Engineer: The target is a DUF427 domain-containing protein from Actinomycetes, possibly just one domain of it: MRRHSVIASLDGIVLARTERALRIEGNYYIPEGDVRVTLRSSVLTTLCVWKGVARYRHLELDDRTLPDAAWTYPLPSPLAWPIRRMIAFAPGSGVVVHRAKEYRP

The starting antibody Fv, numbered sequentially along each chain, is: VH: EVQLVESGGGLVQPGGSLRLSCAASGFTFSDGRMHWVRQAPGKGLEWVASIFPGSGSTSYADSVKGRFTISADTSKNTAYLQMNSLRAEDTAVYYCARFKRYDSGNPSGYPYAFAYWGQGTLVTVSS VL: DIQMTQSPSSLSASVGDRVTITCRASQSDVLVVAWYQQKPGKAPKLLIYSTDKLYSGVPSRFSGSRSGTDFTLTISSLQPEDFATYYCQQLEPGPSTFGQGTKVEIK

Folding the sequences together gives this model.
């Protein structure tokens, strides 16, 4: 799988930066250790038939909380194993994920 | 009017303990992270610890881990810093600080930085 | 941990001078900083957030910029009330760190 350099941001706040993102079905998956902000466990889960159970996280910033703004696959299917425990930011959350060379604050 | 008021500073011997308080008013206490930042006499600013009162999430500088505990009481709009095993290098003015509250009804131009500071409380660790 | 190295540590200037203070990040993944002003016996005051955005009520003679790992605070025409110590701060990646400060004194 190809690795990507990406920056995730919200309103000029840098949430994550990595050189090791994976892209699946239009979503960037970022290593959990490259996320710079607090992600707090949510009760929300969803099922993807081929990836497994996604568990959602609340994004906790110094000045706000974005509920269910990210998800992760703690125990994905074998085919999706490369994204295990990686973080994807939800589309429509307000978080924008750019390729690093395209990032403009 | 937003106010942060620190209290509880004083003179303490090495190895002693002290508890600082940061009383907050003029905003919703639980909706943002509270921070402690210290400044040794004649020196620069050093971040110490933070808490998000709503979730109880905490973070600490390496220099204070295991010795200091940050907590919050949302019913009193107050954050606390319990300082144990104090050392001479902990001598400083201790500030509480926080960001301006984000308002989704007016989302542009909000600073993501320490907009609010208390006036500080002096802790002196000396024999 | 990230080091933020300010230069100069002090400077002497006259009213009306252009003053430039630089803060260098130890790592290239520091993308934004904040700038604070502090006068003796007072708490710091926010000047600039997100590298180049002016906080409410801060005079337009203050500005911020970035070039690579160097972040710059500029005072275009120094005023008597601007004699103070200035600090930069990185917030991400954690833990947050401050520069050691730059004291601006009357020449």
């Amino acid at each position: 799988m190809r690795r990507h350099s990406v920056i995730a941001s919200l309103d000029g706040i840098v949430l994550a930066r990595t050189e090791r993102a994976l892209r699946i079905e239009g979503n960037y998956y970022i290593p959990e250790g490259d996320v710079r902000v607090t992600l707090r466990s949510s009760v929300l889960t969803t099922l993807c038939v081929w990836k497994g159970v996604a568990r959602y996280r609340h994004l906790e910033l110094d000045d706000r909380t974005l509920p269910d703004a990210a998800w992760t696959y703690p125990l994905p299917s074998p085919l999706a194993w490369p994204i295990r425990r990686m973080i994807a930011f939800a589309p429509g959350s307000g978080v924008v994920v750019h390729r690093a060379k395209e990032y403009r604050p | 009017e937003v106010q942060l008021v620190e209290s509880g500073g004083g003179l303490v011997q090495p190895g002693g303990s002290l508890r600082l308080s940061c009383a907050a008013s003029g905003f919703t206490f639980s909706d943002g992270r509270m921070h402690w930042v210290r400044q040794a006499p004649g020196k620069g600013l050093e971040w110490v610890a933070s808490i998000f009162p709503g979730s109880g999430s905490t973070s600490y500088a390496d220099s204070v881990k295991g010795r200091f505990t940050i907590s919050a009481d949302t019913s009193k709009n107050t954050a606390y810093l319990q300082m144990n095993s104090l050392r001479a290098e902990d001598t400083a003015v201790y500030y509480c600080a926080r960001f301006k509250r984000y308002d989704s009804g007016n989302p542009s131009g909000y600073p993501y930085a320490f907009a609010y500071w208390g006036q500080g409380t002096l802790v002196t660790v000396s024999s | 941990d990230i080091q933020m190295t300010q230069s100069p540590s002090s400077l002497s200037a006259s009213v009306g001078d252009r003053v430039t203070i630089t803060c260098r990040a130890s790592q290239s993944d520091v993308l934004v900083v904040a700038w604070y002003q502090q006068k003796p016996g007072k708490a710091p005051k926010l000047l600039i957030y997100s590298t180049d955005k002016l906080y409410s009520g801060v005079p337009s003679r203050f500005s911020g910029s970035r070039s690579g790992t160097d972040f710059t605070l500029t005072i275009s025409s120094l005023q008597p009330e601007d004699f103070a110590t200035y600090y930069c701060q990185q917030l991400e990646p954690g833990p947050s760190t401050f520069g050691q400060g730059t004291k601006v004194e009357i020449k």

How does it sit?

Analyst: The structures and outcomes here are all model predictions, plausible but unconfirmed by measurement. The heavy chain meets the target's acidic stretch from E60 to D63. Heavy R33 forms a salt bridge with E60, while heavy R33, H35 and Y112 hydrogen-bond to D62. On the light chain, D29 pairs with target R36, and L31 rests against I7, V14 and R17.

Engineer: What does heavy F52->L do? That CDR-H2 ring lies against target E60.

Analyst: The mutant is predicted to bind far worse. It has no reliable placement, so perhaps the smaller leucine supports this arrangement poorly.

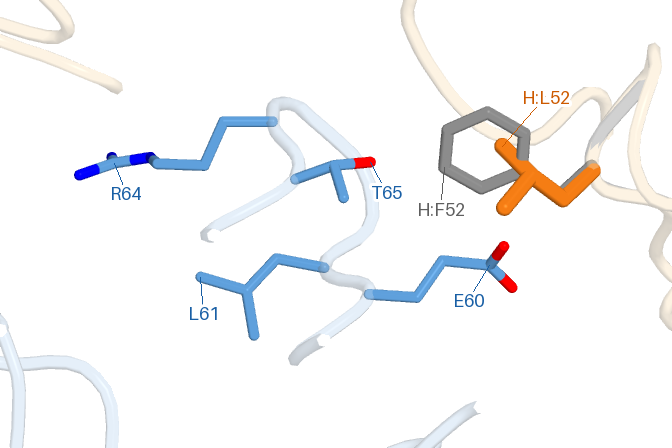
Heavy F52->L laid onto the earlier pose near target E60 and L61, with the old side chain gray, the new one orange and target residues blue. Here and below, any dashes link polar atoms that lie close in one sampled model; the text counts only contacts that most of the models share.

Engineer: And heavy F99->I, in CDR-H3, where the ring contacts target D62?

Analyst: The calculation strongly disfavors it and cannot settle on a pose. Isoleucine is still hydrophobic, but its branched shape may not replace a flat ring.

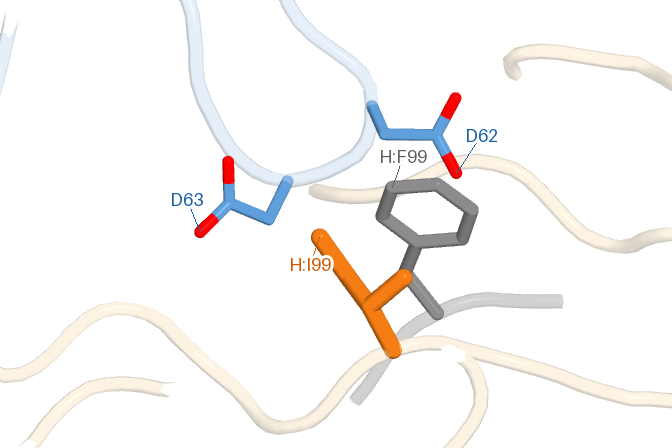
Heavy F99->I near target D62 and D63.

Engineer: Suppose we take heavy F52->L/light P95->G. The phenylalanine touches target E60, and the CDR-L3 proline has no steady contact.

Analyst: This pair is predicted to bind better and becomes the current lead. Heavy L52 still touches E60 and light G95 makes no steady contact, but the pose shifts. Heavy F99 gains target D63, light D29 gains R17 and light L31 gains G12. Losses include the salt bridge from heavy R33 to E60 and light S28's bond to R17. Since leucine alone is disfavored, glycine may loosen CDR-L3 enough to permit a fit that suits it.

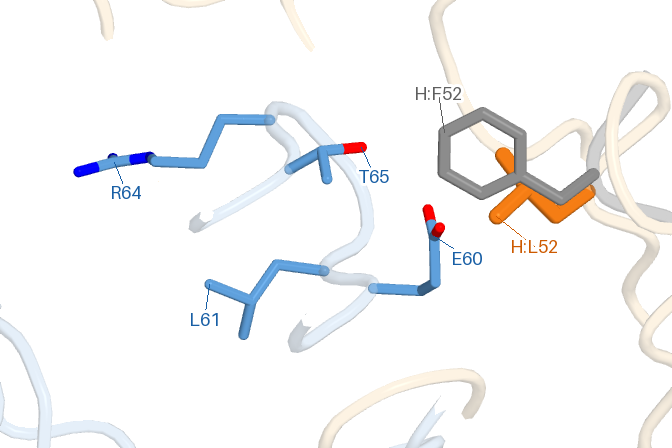
Heavy F52->L near target E60, L61, R64 and T65.

Engineer: From that lead, what about heavy F99->V/light D52->N? The ring now covers target D62 and D63, while the CDR-L2 aspartate has no stable contact.

Analyst: The calculation disfavors it. Valine reaches only D62, and asparagine gains nothing. Heavy R33 picks up a salt bridge to D62, but light G94 loses its backbone bond there and light R66 leaves target P105. This mutant cannot apportion the loss between its changes.

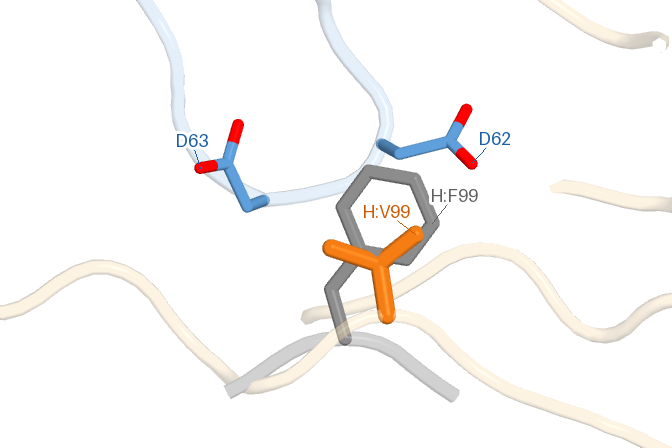
Heavy F99->V near target D62 and D63.

Engineer: Consider light E92->W/P93->V in CDR-L3. The glutamate grazes target R36 and D62, and the proline nestles against I13, L15, R36 and V37.

Analyst: Predicted binding is worse. Tryptophan only brushes D62, and valine retains just V37. Losing proline's fit against that largely hydrophobic patch is a plausible cause, though tryptophan may contribute.

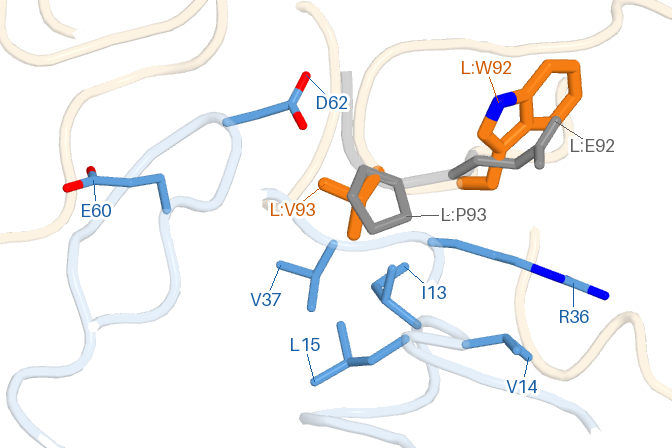
Light E92->W/P93->V near target I13, L15, R36, V37 and D62.

Engineer: What happens with heavy F99->V alone, replacing the ring against target D62 and D63?

Analyst: It is predicted to bind worse. Valine touches both aspartates and heavy R33 gains a salt bridge to D62, but heavy Y102 loses its backbone bond to D63 and heavy Y112 loses a hydrogen bond to D62. The ring may help hold its neighbors in bonding position.

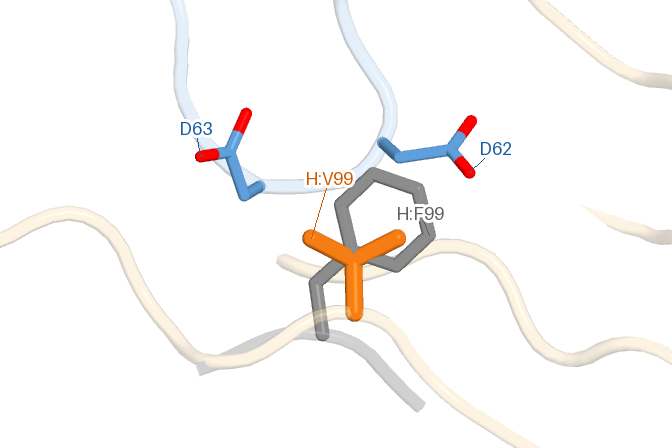
Heavy F99->V beside target D62 and D63.

Engineer: And light D52->N alone, at a position without steady target contact?

Analyst: Predicted binding is about the same, so the lead stands. Asparagine makes no lasting contact either, and the charge seems unimportant. That points to valine as the liability in the earlier pair.

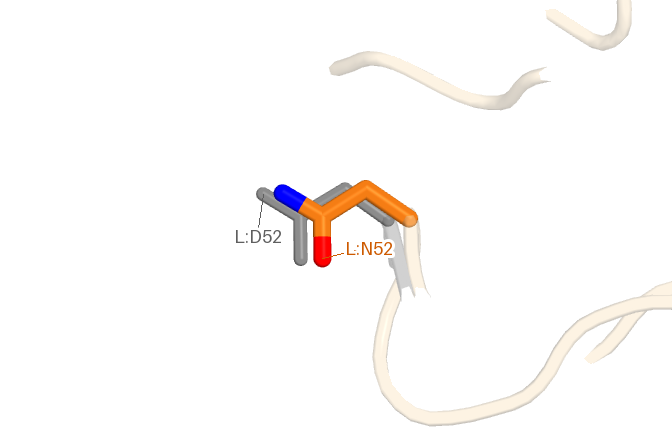
Light D52->N, with no target residue close enough to draw.

Engineer: Take heavy Y102->F/light V32->T. The CDR-H3 tyrosine lies against target D63 and R64 and bonds backbone to backbone with D63. The CDR-L1 valine touches G12.

Analyst: This mutant is strongly disfavored by the calculation, with no dependable pose. One change removes a hydroxyl near charged residues, and the other adds one at a nonpolar contact. Either could be responsible.

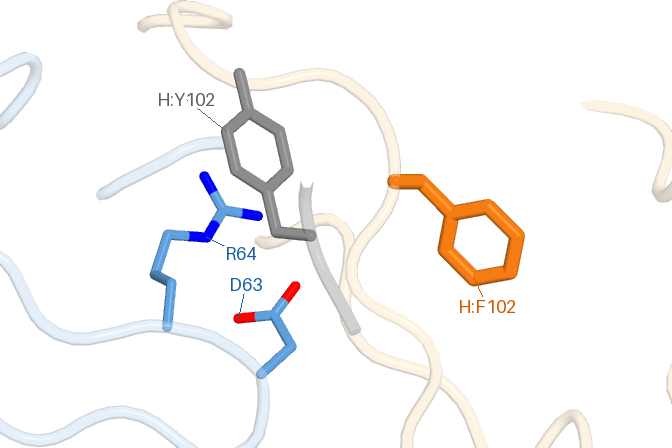
Heavy Y102->F laid onto the earlier pose near target D63 and R64.

Engineer: How does heavy Y110->S fare? That CDR-H3 tyrosine has no consistent contact with the target.

Analyst: It is predicted to bind far better and becomes the current lead. Serine only skims target D63, too little to explain the gain. Removing a bulky ring might let the loop settle more easily.

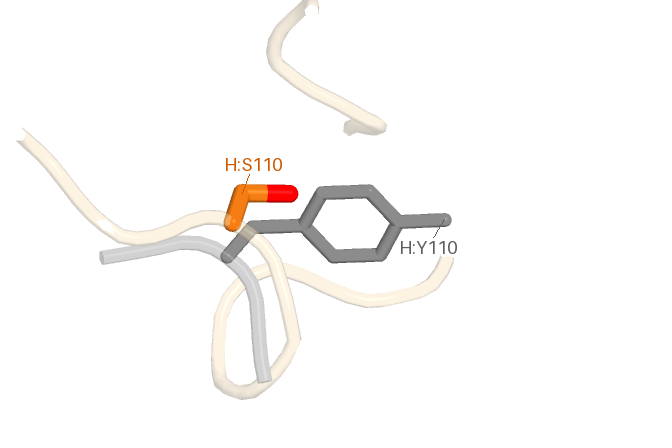
Heavy Y110->S, with no target residue close enough to draw.

Engineer: On that background, what of heavy S55->P/light G94->S? The CDR-H2 serine grazes target E60, and the CDR-L3 glycine's backbone hydrogen-bonds to D62.

Analyst: The prediction is for far worse binding. Proline contacts target R40 and light E92 gains a salt bridge to R36, but the new serine merely brushes R36 and D62, without the backbone bond. Both changes restrict backbone freedom, so either could strain its loop.

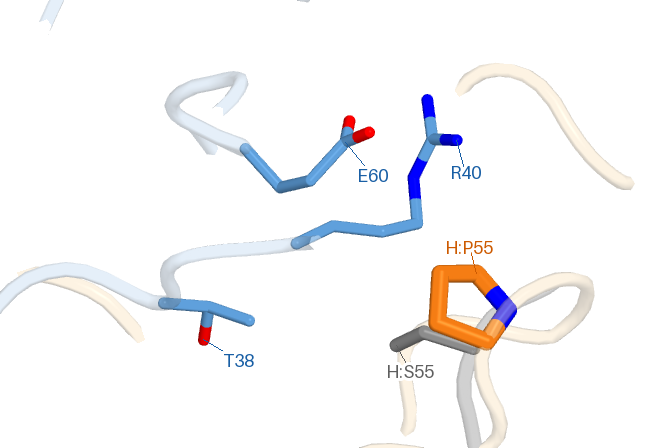
Heavy S55->P near target T38, R40 and E60.

Engineer: What about heavy F99->V/light V32->T? The ring meets target D62 and D63, and the light valine meets G12.

Analyst: The calculation disfavors the pair. Both positions keep those contacts, and gains include salt bridges from heavy R33 to D62 and light E92 to R36. However, heavy R101 loses its packing against D63, heavy Y112 loses a bond to D62, and light R66 leaves P105. This resembles heavy F99->V alone, leaving threonine's role unclear.

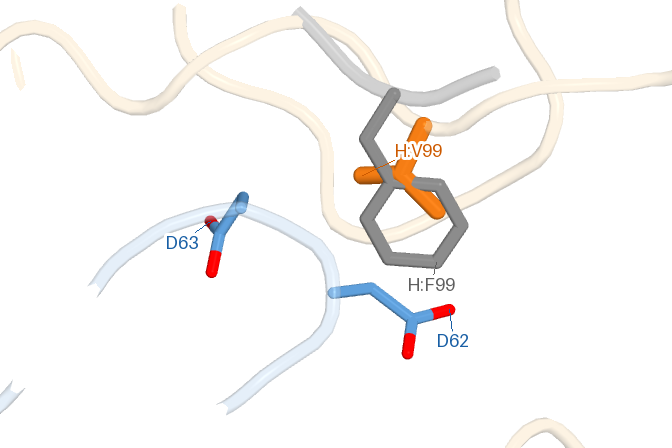
Heavy F99->V next to target D62 and D63.

Engineer: Consider heavy F99->S/Y112->K. F99 contacts target D62 and D63. Y112, also in CDR-H3, spans I13, L61, D62 and D63 and hydrogen-bonds to D62.

Analyst: It is predicted to bind far worse, and no trustworthy pose emerges. Lysine might seem suited to aspartates, but removing both rings probably strips away surface that charge cannot replace.

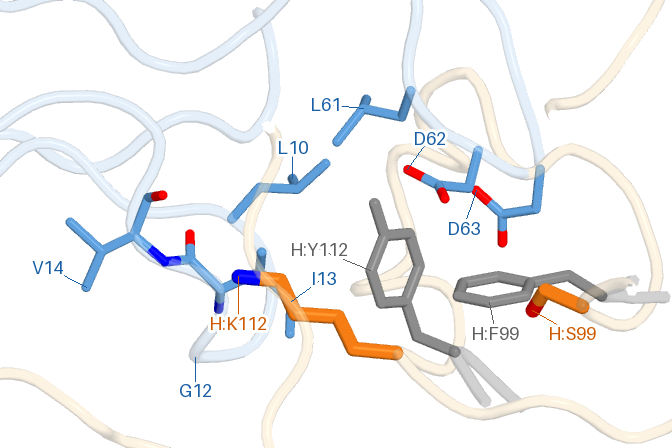
Heavy F99->S/Y112->K laid onto the earlier pose near target I13, L61, D62 and D63.

Engineer: And heavy Y102->L/Y112->P? Y102 sits against target D63 and R64, while Y112 covers I13 and L61 through D63.

Analyst: The calculation strongly disfavors this mutant, leaving its placement uncertain. Both rings and their hydroxyls disappear, and proline may also distort the loop. Their separate effects are unresolved.

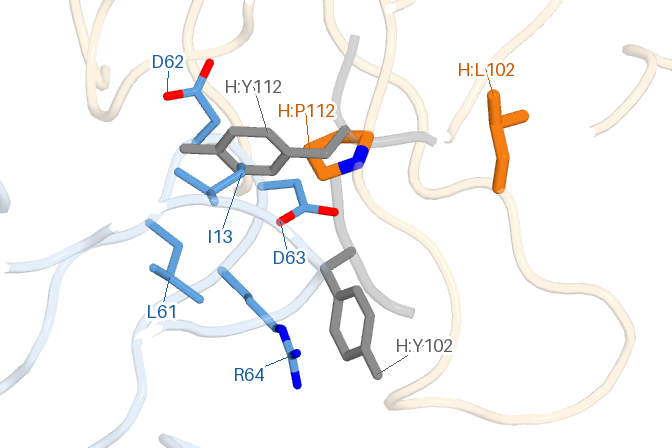
Heavy Y102->L/Y112->P near target I13, L61, D62, D63 and R64.

Engineer: What does heavy Y102->R do, given the tyrosine's contacts with target D63 and R64 and its backbone bond to D63?

Analyst: Predicted binding is far worse. Arginine preserves those interactions but brings positive charge close to R64. Heavy R33 also loses its backbone bond to D62, and heavy Y112 loses a bond there. Repulsion probably contributes, although mutants carrying phenylalanine or leucine here also fare badly, so tyrosine's particular shape and polarity may matter.

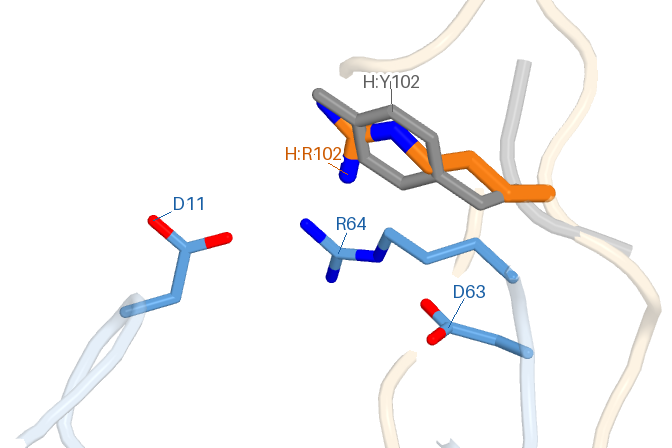
Heavy Y102->R near target D11, D63 and R64.

Engineer: How about heavy P111->R? That CDR-H3 proline makes no lasting target contact.

Analyst: It is strongly disfavored by the calculation. Arginine makes none either, so contacts offer no explanation. Proline may brace the loop beside heavy Y112.

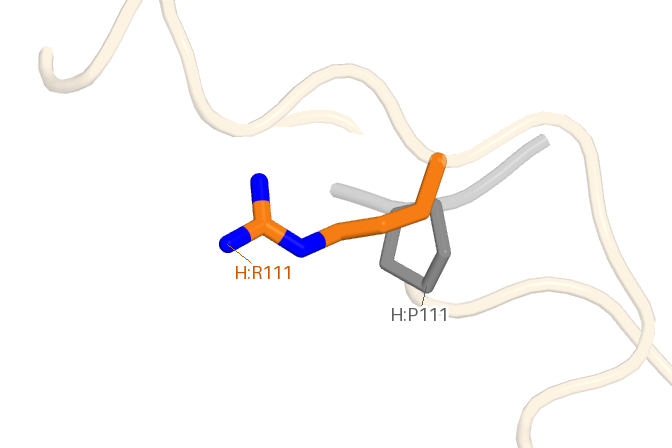
Heavy P111->R, with no target residue close enough to draw.

Engineer: Take heavy G32->N/R101->K. The CDR-H1 glycine skims target D62. The CDR-H3 arginine lies along D63 and R64 and hydrogen-bonds to D63's backbone.

Analyst: The pair is predicted to bind far worse and yields no convincing pose. Lysine keeps the charge but lacks arginine's flat bonding group, while asparagine could crowd the space glycine leaves. Either might account for it.

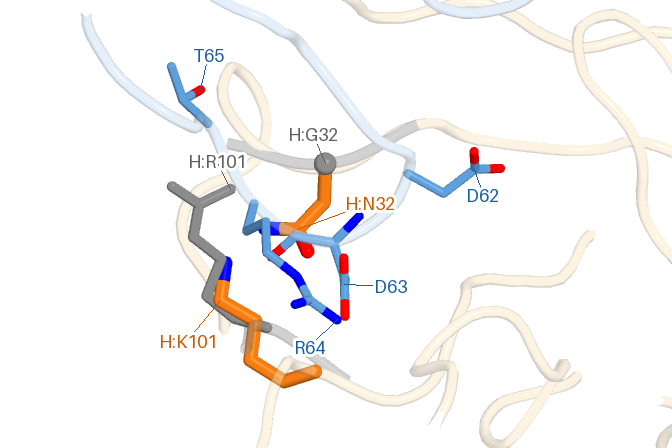
Heavy G32->N/R101->K laid onto the earlier pose near target D62, D63 and R64.

Engineer: And heavy F99->E, where the ring rests against target D62 and D63?

Analyst: The calculation strongly disfavors it and finds no reliable pose. Glutamate gives up the ring, like every replacement here, and probably adds repulsion from the aspartates.

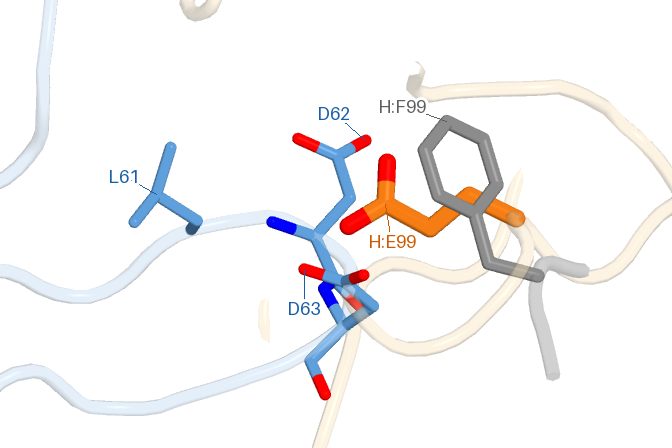
Heavy F99->E laid onto the earlier pose near target L61, D62 and D63.

Engineer: Which design comes out best overall?

Analyst: The one carrying heavy F52->L/heavy Y110->S/light P95->G. It is predicted to bind far better than the start, with moderate confidence in its interface.

Its sequence is: VH: EVQLVESGGGLVQPGGSLRLSCAASGFTFSDGRMHWVRQAPGKGLEWVASILPGSGSTSYADSVKGRFTISADTSKNTAYLQMNSLRAEDTAVYYCARFKRYDSGNPSGSPYAFAYWGQGTLVTVSS VL: DIQMTQSPSSLSASVGDRVTITCRASQSDVLVVAWYQQKPGKAPKLLIYSTDKLYSGVPSRFSGSRSGTDFTLTISSLQPEDFATYYCQQLEPGGSTFGQGTKVEIK

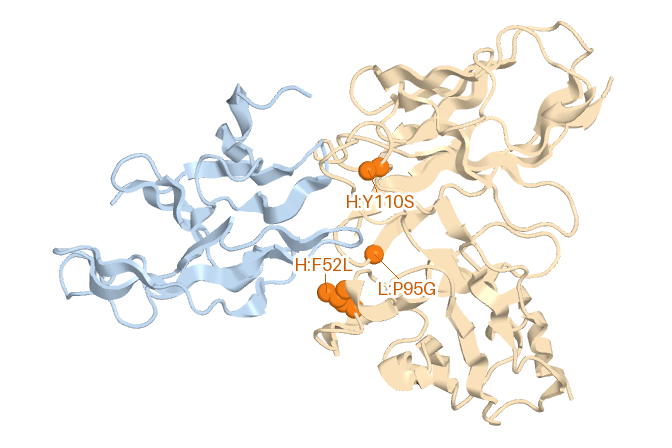
The whole final complex, with the target pale blue, the binder pale orange and side chains that differ from the start as orange spheres.

Engineer: So what does this target want from a binder?

Analyst: The predictions favor aromatic rings and hydrogen bonds around the target's D62 and D63 loop. That means phenylalanine at heavy 99 and tyrosines at heavy 102 and 112, though Y112 is only changed in pairs. Heavy R33, H35 and R101 and light G94 supply further bonds to that loop. Alongside, light P93 fits target I13, L15, R36 and V37, light L31 and V32 provide nonpolar contact around G12, and light D29 pairs with R17 and R36.

Positions with little direct contact matter too. The predictions favor a small serine at heavy 110, proline at heavy 111, and glycine at light 95 together with leucine at heavy 52. They argue against that leucine alone, smaller or acidic residues at heavy 99, positive charge beside target R64, and trading the hydrogen bonds to D62 and D63 for extra salt bridges.